# Binding a Clostridium DUF3343 protein with a nanobody: what each swap did

The target is a DUF3343 domain-containing protein from Clostridium, and the stretch used here may be only one domain of it. "DUF" marks a domain of unknown function. The binder is a nanobody, numbered straight along the chain shown. Every structure and every verdict on binding below comes from computation; nothing was measured in a lab.

Target sequence: MNYYIIVFKNTLDAMTAENNLLKEEIEFKMMPTPTVITQSCGLCVRIENKEYVEKIISESIINYKKIYIKTESGYNQIN

Starting nanobody: QVQLVETGGGLVQAGGSLRLSCVASGGTSRIAVMGWFRQAPGKERDFVAGIEWGSGSAYYQDSVKGRFTISRDNAKNTVYLQMNSLKPEDTAVYYCKAMAYYVDNPDDIYSVWGRGTLVTVSS

Folding the sequences together gives this model.
Amino acid sequence: MNYYIIVFKNTLDAMTAENNLLKEEIEFKMMPTPTVITQSCGLCVRIENKEYVEKIISESIINYKKIYIKTESGYNQIN
Amino acid sequence: QVQLVETGGGLVQAGGSLRLSCVASGGTSRIAVMGWFRQAPGKERDFVAGIEWGSGSAYYQDSVKGRFTISRDNAKNTVYLQMNSLKPEDTAVYYCKAMAYYVDNPDDIYSVWGRGTLVTVSS
Repeated sequence: MNYYIIVFKNTLDAMTAENNLLKEEIEFKMMPTPTVITQSCGLCVRIENKEYVEKIISESIINYKKIYIKTESGYNQIN
Repeated sequence: QVQLVETGGGLVQAGGSLRLSCVASGGTSRIAVMGWFRQAPGKERDFVAGIEWGSGSAYYQDSVKGRFTISRDNAKNTVYLQMNSLKPEDTAVYYCKAMAYYVDNPDDIYSVWGRGTLVTVSS
């Protein structure tokens, strides 16, 4: 099953994102950022529901650096 | 799992100082980050300050920059919040937060909150 990860430039953005996602009742999980993704905070957000990712982008719910989709072939940036 | 206990809250006059402490205990989980949030009456819980456990890099909400300092003592698994030049607007319950790796599942992160400590700043 495909899922999305949202990466951050620093830990403040990651900690703040968790609180904001909880307030918006968005289903998510915190996880370590995959090692193949460099120059990002070591903590990221995992989301399986595409509609929540679309809401995050359109409503600027969190201050993210980049968004990737995870498939069997790896992580692909979608911005 | 890690458990958090805050201390150091109380009543202080505007312009005064308080130092909050938060001790992490009850596990061998590796701590990634610790920080402080606060909740004023009738308001949502807001970020105050955070510190990366490894590097010691600190981050602050704009309204507290220059007045509050976050620090850590790795040996004691403790984070501190030094609060100077306190204002009535700083009155809130202050909550410690930690984000840590699961010991047996390092691909997963959990968050834990303390019970909170009340800070009241009188004018």

The site on the target is mostly greasy with a charged edge. One helix offers Thr11, Leu12, Met15, Glu18, Asn19 and Lys23. Neighboring strands add Met30, Met31, Pro32 and Leu43, and loops contribute Asn10 and Gly42.

The starting nanobody covers this with all three CDRs and some framework. In CDR1, Val33 sits against target Thr11, Met15 and Leu43. In CDR2, Glu52 hydrogen-bonds to Thr11, and Tyr59 lies over Asn10 and Thr11. In CDR3, Lys97 forms a salt bridge with Glu18, while Met99 and Ile109 cover the methionines and Leu43. Framework residues Phe37, Glu44 and Phe47 reach the helix.

Each design below was built on the parent sequence, meaning the best one so far.

## Y59L, P106V and I109L

This design changed one CDR2 residue and two in CDR3. Annotation for Y59L, P106V and I109L together: predicted affinity-reducing. The parent sequence stayed as it was.

The binder's Tyr59 had covered target Asn10 and Thr11; Leu59 kept Asn10 but exchanged Thr11 for Leu12. Val106 stayed at the margin of Pro32, as Pro106 had, and Leu109 kept all of Ile109's contacts, including the backbone hydrogen bond with Met30. The clearest change was therefore at position 59, where losing the aromatic ring may have hurt, though the three swaps were never separated.

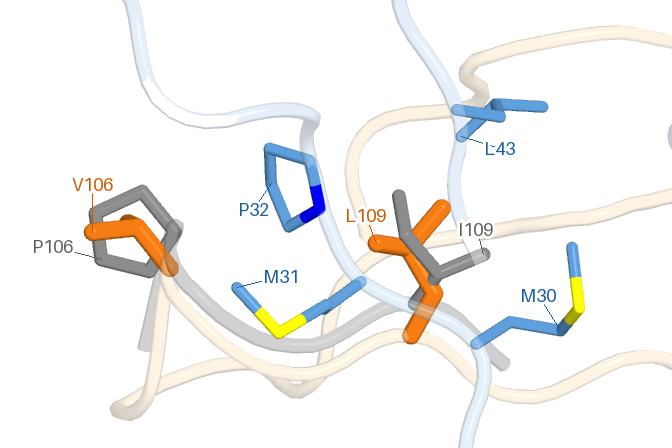
Close-up of I109L and P106V near target Met30, Met31, Pro32 and Leu43, with the old side chains gray, the new ones orange and the target's residues blue. The close-ups each come from a single predicted structure, whose polar contacts are dashed; the discussion ignores those that don't recur across predictions.

## V33F, D108L and S111A

Here one CDR1 residue and two CDR3 residues changed. For the V33F, D108L and S111A variant, the predicted strength of binding persisted, at about the parent's level, so the parent sequence was kept.

Phe33 held on to target Thr11 and Met15 but let go of Leu43, which the binder's Met99 and Ile109 also lost. Leu108 still lay against Lys29. Ala111 could no longer make Ser111's hydrogen bond to Glu18. In exchange, the side chain of Glu52 gained a hydrogen bond to the backbone of Gly42. These gains and losses may have roughly cancelled.

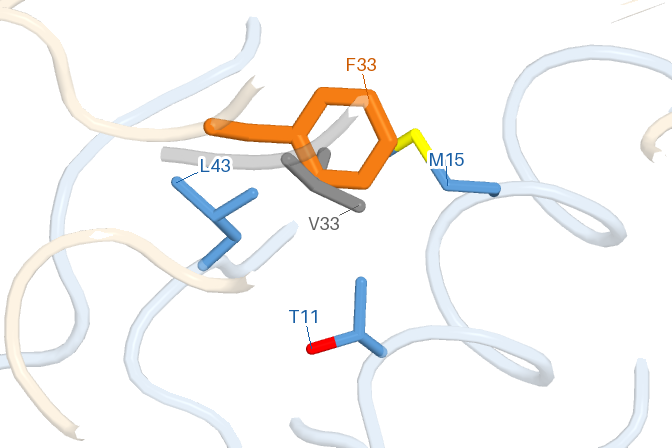
Close-up of V33F near target Thr11, Met15 and Leu43.

## M34N, G50L and S111L

This set touched CDR1, CDR2 and CDR3 once each. Were the binder to take on M34N, G50L and S111L, the predicted result would be a large loss of binding. None was carried forward.

In the parent sequence, Met34 and Gly50 only grazed target Met15, while Ser111 hydrogen-bonded to Glu18. The model could not place the new version reliably, so its contacts can't be read. One plausible reason is that a polar Asn and a bulkier Leu suited the surroundings of Met15 poorly.

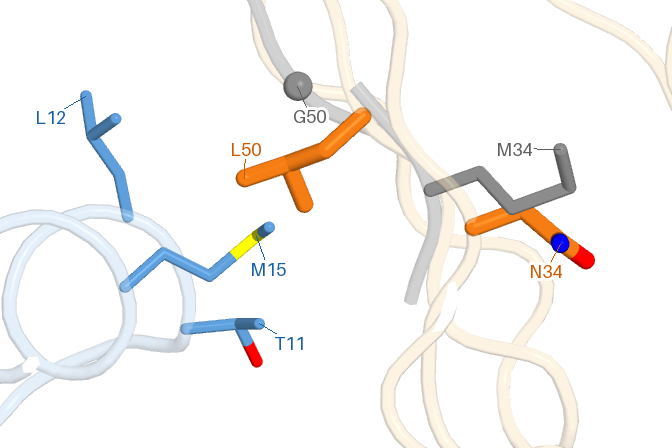
Close-up of G50L and M34N near target Thr11, Leu12 and Met15.

## M99I, Y101S and I109R

All three swaps fell in CDR3. The M99I, Y101S and I109R variant was predicted to lose a great deal of affinity for the target, and the parent sequence stood.

Before the change, Met99 lay against target Met15, Met30 and Leu43, Tyr101 covered Pro32, and Ile109 spanned Met30, Met31, Pro32 and Leu43. No trustworthy placement came out afterwards. Putting a charged Arg where Ile109 had met a greasy surface is a likely problem, but the other two swaps may share the blame.

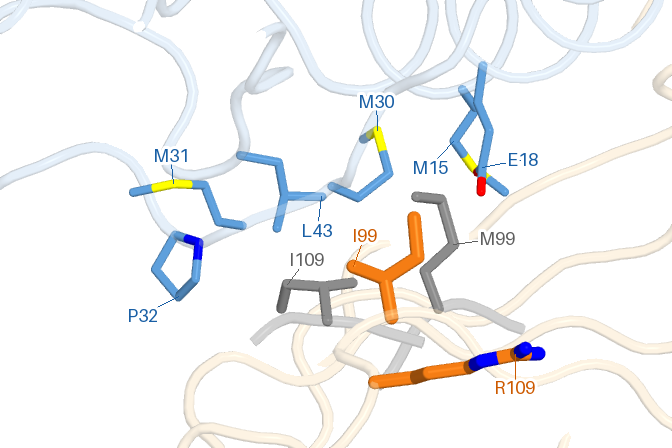
Close-up of M99I and I109R near target Met15, Glu18, Met30, Met31, Pro32 and Leu43.

## V33I, G35R and K97N

Two CDR1 residues and one CDR3 residue changed here. Against the target, the V33I, G35R and K97N variant was predicted to perform far worse than the parent sequence, which was retained.

Val33 had touched target Thr11, Met15 and Leu43, Gly35 had just brushed Met15, and Lys97 had packed against Met15 while pairing with Glu18. The modelled complex was too uncertain to show what replaced them. Asn97 has no positive charge to offer Glu18, which may have contributed; the effect of V33I can't be judged from this company.

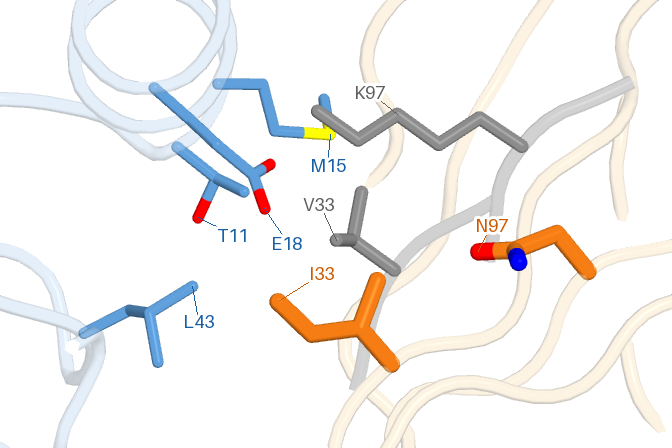
Close-up of V33I and K97N near target Thr11, Met15, Glu18 and Leu43.

## G35D, K97S and D108W

This design altered Gly35 in CDR1 and Lys97 and Asp108 in CDR3. Against the target, the G35D, K97S and D108W variant performed far worse than the parent sequence in the predictions, and nothing was kept.

Gly35 sat at the edge of target Met15, Lys97 held its salt bridge with Glu18, and Asp108 lay against Lys29. The prediction gave no dependable arrangement for the new side chains. Ser97 also lacks the charge that had paired with Glu18, and that is a reasonable suspect, not a proven one.

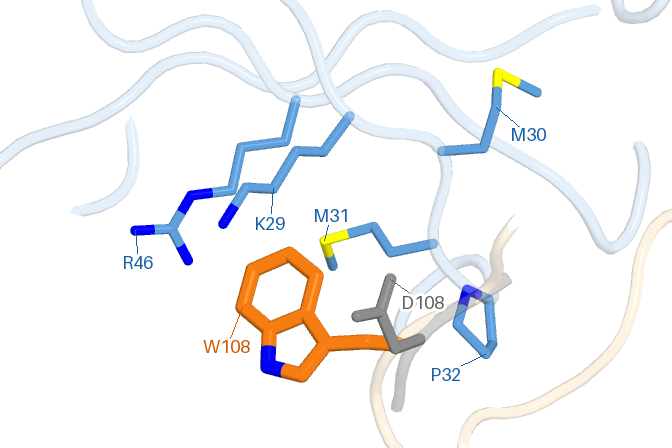
Close-up of D108W near target Lys29, Met30, Met31, Pro32 and Arg46.

## G35T, E52L and Y59I

One CDR1 and two CDR2 residues were replaced. Annotation for G35T, E52L and Y59I: predicted strongly affinity-reducing. The parent sequence was unchanged.

Glu52 had both hydrogen-bonded to and packed against target Thr11, next to Tyr59's contacts with Asn10 and Thr11. Gly35 was only marginally in touch with Met15. The new complex could not be modelled with confidence. Leu52 cannot make a side-chain hydrogen bond to Thr11, which may explain part of the drop.

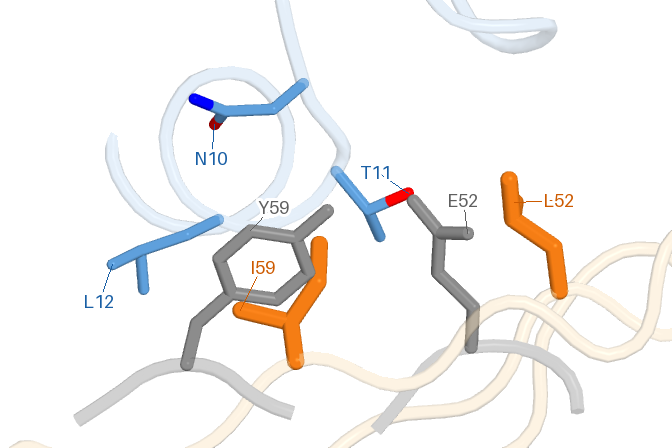
Close-up of Y59I and E52L near target Asn10, Thr11 and Leu12.

## A32I, P106M and S111H

This design enlarged Ala32 in CDR1 and changed Pro106 and Ser111 in CDR3. For the A32I, P106M and S111H variant, the predicted strength of binding shrank by a large margin. The parent sequence remained.

Ala32 had lightly met target Leu43, Pro106 had lightly met Pro32, and Ser111 had hydrogen-bonded to Glu18. With no reliable model of the new interface, the cause stays open. Extra bulk at these close-set positions may have been hard to accommodate.

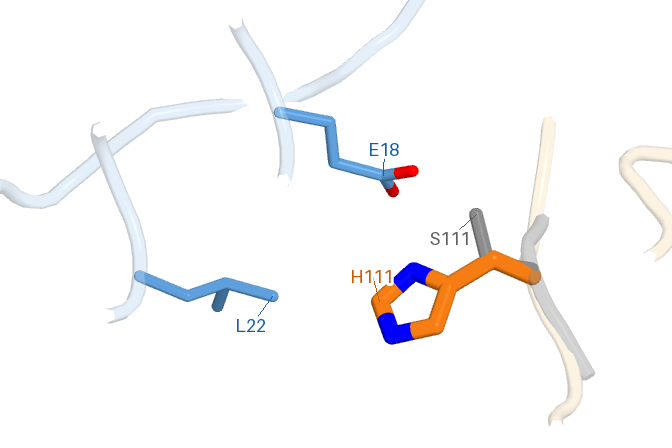
Close-up of S111H near target Glu18 and Leu22.

## S57T, D104Y and D108G

One CDR2 residue and two CDR3 residues changed. Were the binder to take on S57T, D104Y and D108G, the predicted result would be about no change in binding. The parent sequence was kept.

Positions 57 and 104 had no steady contact with the target before or after. Asp108 had lain against target Lys29; Gly108, with no side chain to reach it, merely skimmed Met30 and Pro32. The contact with Lys29 may therefore have been worth little in its original form.

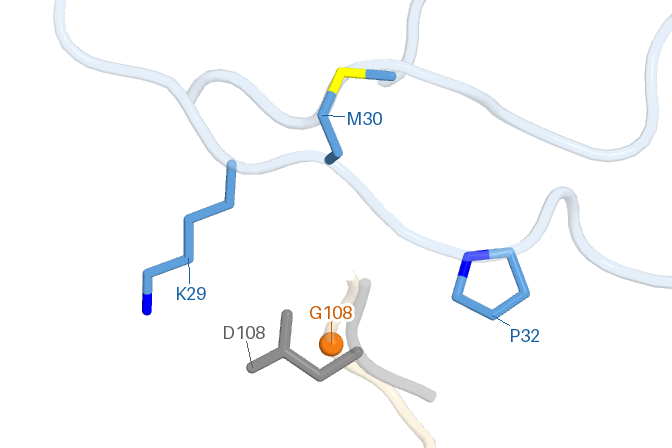
Close-up of D108G near target Lys29, Met30 and Pro32.

## T28I, V33I and D108E

Two CDR1 swaps were joined by one in CDR3. The T28I, V33I and D108E variant was predicted to gain affinity for the target, and all three swaps were carried forward.

Ile33 kept Val33's contacts with target Thr11, Met15 and Leu43. Glu108 still lay against Lys29 and added a salt bridge to it. Position 28 had no steady contact either way. There were costs: Glu52 lost its hydrogen bond to Thr11, and Ile109 lost Pro32. The longer acidic side chain at 108 probably helped by reaching the lysine's charge, but V33I or T28I could also have contributed.

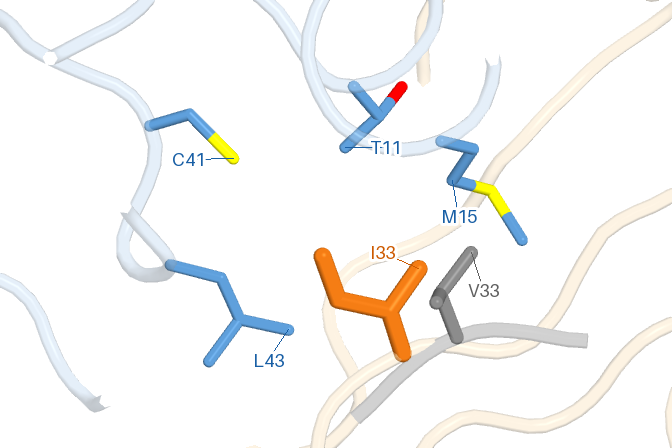
Close-up of V33I near target Thr11, Met15, Cys41 and Leu43.

## I33V, G35V and D107N

This design reversed the swap at position 33, filled in Gly35 and neutralized Asp107. Against the target, the I33V, G35V and D107N variant was predicted to perform worse than the parent sequence, which was retained.

Val33 lost target Met15, while Val35 picked it up. Lys97 lost its packing against Met15 and its side-chain hydrogen bond to that residue's backbone, and Ala32 lost Leu43. Glu52 regained its hydrogen bond to Thr11 and Ile109 regained Pro32. Asn107 sat at the fringe of Met30, Met31 and Pro32 just as Asp107 had. Val35's added bulk may have disturbed the contacts around Met15.

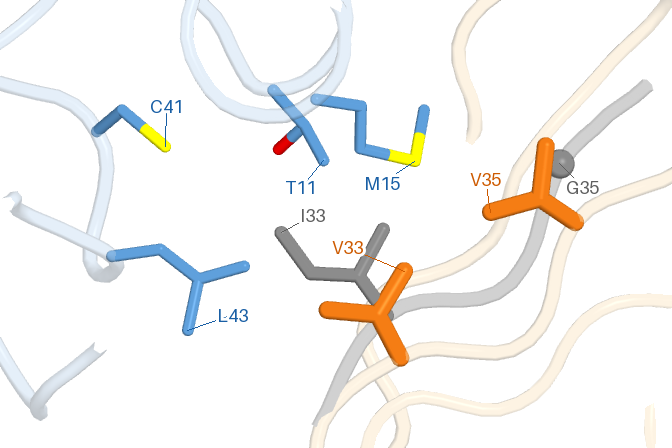
Close-up of I33V and G35V near target Thr11, Met15, Cys41 and Leu43.

## S57T, A100G and Y101F

One CDR2 swap came with two in CDR3. Against the target, the S57T, A100G and Y101F variant performed better than the parent sequence in the predictions, so all three were carried forward.

Tyr101 had covered only target Pro32; Phe101 covered Pro32, Gly42 and Leu43. Positions 57 and 100 made no steady contact. Elsewhere, Ile33 exchanged Leu43 for Leu12, Glu44 packed against Lys23, and Glu52 traded its packing on Thr11 for a side-chain hydrogen bond to that residue's backbone. Ala32 lost Leu43. Dropping Tyr's polar hydroxyl probably suited this greasy patch, though the other two swaps were not ruled out.

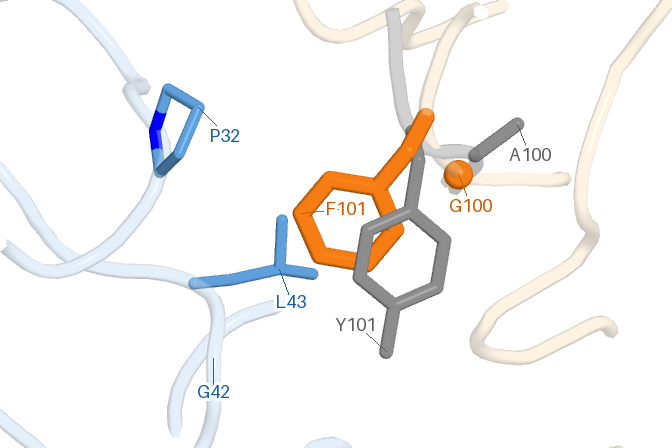
Close-up of Y101F and A100G near target Pro32, Gly42 and Leu43, with the old binder laid onto the new pose.

## F101Y, I109Y and S111D

Three CDR3 residues changed, with position 101 returning to Tyr. Annotation for F101Y, I109Y and S111D: predicted strongly affinity-reducing. Phe101, Ile109 and Ser111 stayed.

The binder settled in a different pose. Tyr101's side chain hydrogen-bonded to the backbone of target Pro32 and packed against Pro32, Thr33 and Pro34. Tyr109 kept Met31 and Pro32 but lost Met30 and Leu43. Asp111 lost the hydrogen bond to Glu18 and only skirted Met30. Asp and Glu18 are both negative, so repulsion may have helped push the binder away.

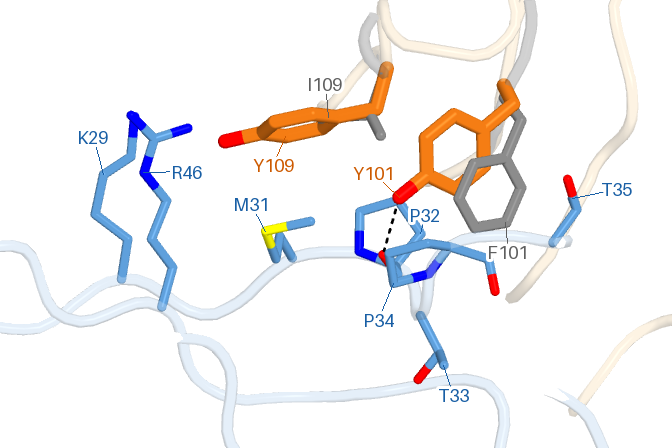
Close-up of F101Y and I109Y near target Lys29, Met31, Pro32, Thr33, Pro34, Thr35 and Arg46, with the old binder laid onto the new pose.

## G54S, V103R and Y110F

One CDR2 residue and two CDR3 residues were replaced. For the G54S, V103R and Y110F variant, the predicted strength of binding grew, and all three swaps were carried forward.

None of these positions steadily touched the target before or after. Around them, Ala32 regained target Leu43 and Glu52 regained its packing on Thr11. Against that, Phe37 lost Asn19, Glu44 lost Lys23, and Glu52 lost its hydrogen bond to Thr11's backbone. The contacts don't explain the gain.

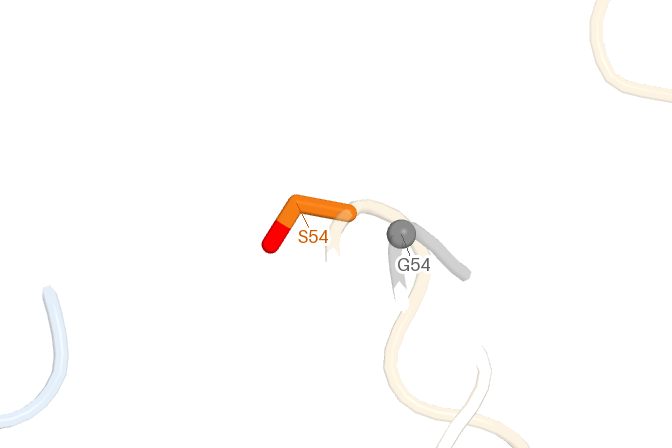
Close-up of G54S, with no target residue near enough to be drawn.

## E52S, K97M and F101S

This set changed one CDR2 contact and two in CDR3. Were the binder to take on E52S, K97M and F101S, the predicted result would be a large loss of binding. The parent sequence held.

Glu52 had hydrogen-bonded to and packed on target Thr11, Lys97 had packed on Met15 and paired with Glu18, and Phe101 had covered Pro32 and Leu43. The new complex had no reliable structure to inspect. Met97 cannot supply the positive charge for Glu18, and the shorter Ser side chains probably covered less, but the shares are unknown.

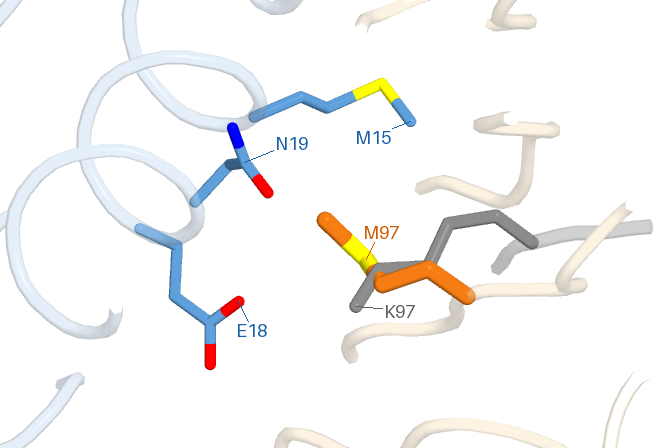
Close-up of K97M near target Met15, Glu18 and Asn19.

## Y59G, F101R and I109W

One CDR2 residue and two CDR3 residues changed. The Y59G, F101R and I109W variant was predicted to lose a great deal of affinity for the target, and it was set aside.

The pose shifted. Gly59 barely met target Leu12, which Tyr59 had covered. Arg101 lost steady contact altogether, and Trp109 kept only Leu43 out of Ile109's four partners. Phe37 gained Asn19, Glu44 gained Lys23, and Arg45's backbone hydrogen-bonded to Asn19, while Ala32 lost Leu43. A charged Arg probably fitted poorly where Phe101 had met Pro32 and Leu43.

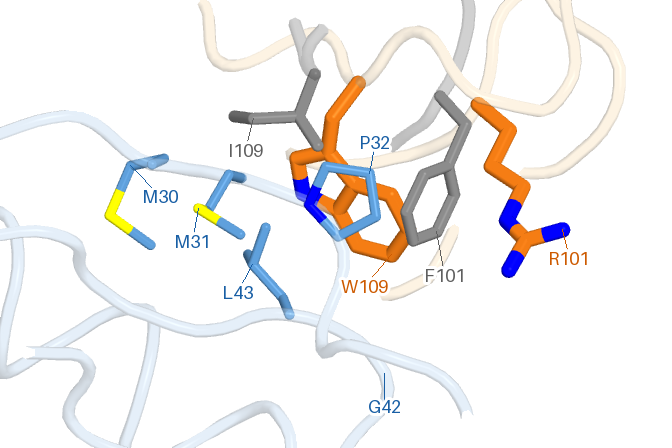
Close-up of I109W and F101R near target Met30, Met31, Pro32, Gly42 and Leu43.

## E52K, Y59F and I109V

Two CDR2 swaps were combined with one in CDR3. Against the target, the E52K, Y59F and I109V variant was predicted to perform far worse than the parent sequence, which was kept.

Phe59 still lay on target Leu12, and Val109 still touched Met30, Met31, Pro32 and Leu43. Phe37 and Glu44 even gained Asn19 and Lys23. Lys52, however, lost the hydrogen bond and nearly all contact with Thr11. Reversing the charge at 52 is the most visible suspect, though the other swaps can't be cleared.

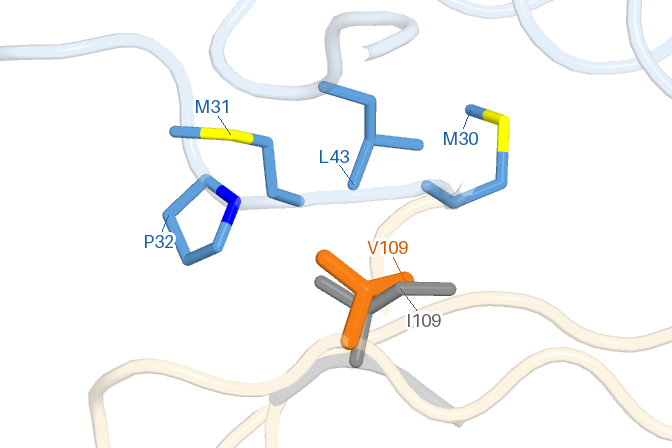
Close-up of I109V near target Met30, Met31, Pro32 and Leu43.

## I33V, K97R and P106N

This design changed one CDR1 residue and two in CDR3. Against the target, the I33V, K97R and P106N variant performed far worse than the parent sequence in the predictions, so none was adopted.

Val33 kept target Thr11 and Met15 but lost Leu12, perhaps because it is smaller than Ile. Arg97 retained both the packing on Met15 and the salt bridge with Glu18, and Asn106 stayed at the edge of Pro32, as Pro106 had. One lost contact hardly accounts for so large a drop, and the contacts offer no fuller answer.

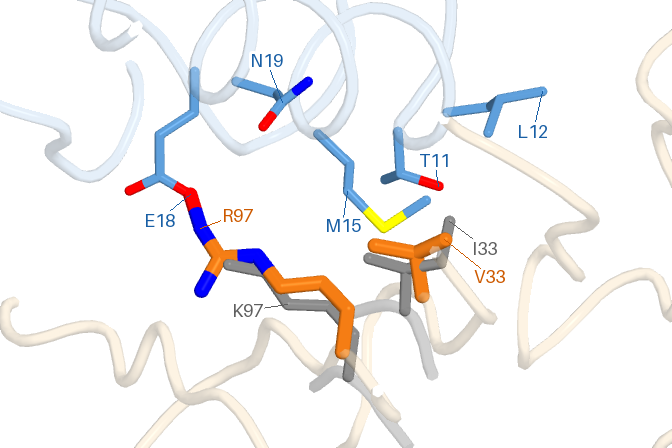
Close-up of I33V and K97R near target Thr11, Leu12, Met15, Glu18 and Asn19.

## The best design

The best design overall was the parent sequence that came out of G54S, V103R and Y110F. It also carries T28I, V33I, D108E, S57T, A100G and Y101F, and it was predicted to bind far better than the starting nanobody, with a confidently modelled interface.

Best nanobody: QVQLVETGGGLVQAGGSLRLSCVASGGISRIAIMGWFRQAPGKERDFVAGIEWSSGTAYYQDSVKGRFTISRDNAKNTVYLQMNSLKPEDTAVYYCKAMGFYRDNPDEIFSVWGRGTLVTVSS

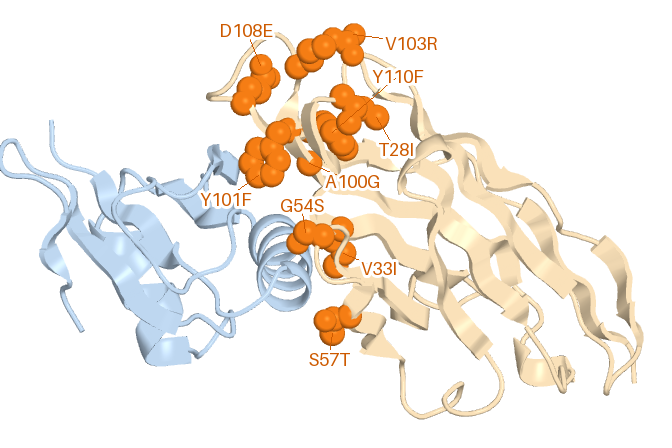
The whole final complex, with the target pale blue, the binder pale orange and the side chains that differ from the start shown as orange spheres.

## What this target wants from a binder

The predictions favor a greasy center with a few well-placed polar contacts. In CDR3, Met99 and Ile109 cover the target's Met30 and Leu43, with Ile109 also reaching Met31 and Pro32. Every replacement tried at 109 (Leu, Arg, Tyr, Trp, Val) came in a losing set, even when the contacts survived. At 101, Phe is favored over Tyr, and Ser or Arg appeared only in losing sets.

On the helix side, Ile33 is the favored CDR1 residue, supported by framework Phe37 and Phe47. Keep an acid at 52 to hydrogen-bond with Thr11, and an aromatic Tyr at 59. Lys97 should stay: Asn, Ser, Met and even Arg all fell in losing sets, so the salt bridge with Glu18 may not be its whole role.

Avoid adding bulk or charge at Gly35, beside Met15. Ser111 is less clear: Ala was tolerated in one combination, while Leu, His and Asp sat in poor ones. Position 108 is forgiving, with Glu the most promising choice near Lys29. Swaps away from the interface accompanied some gains, but their individual worth remains untested, as does that of most swaps here, because they were always made in threes.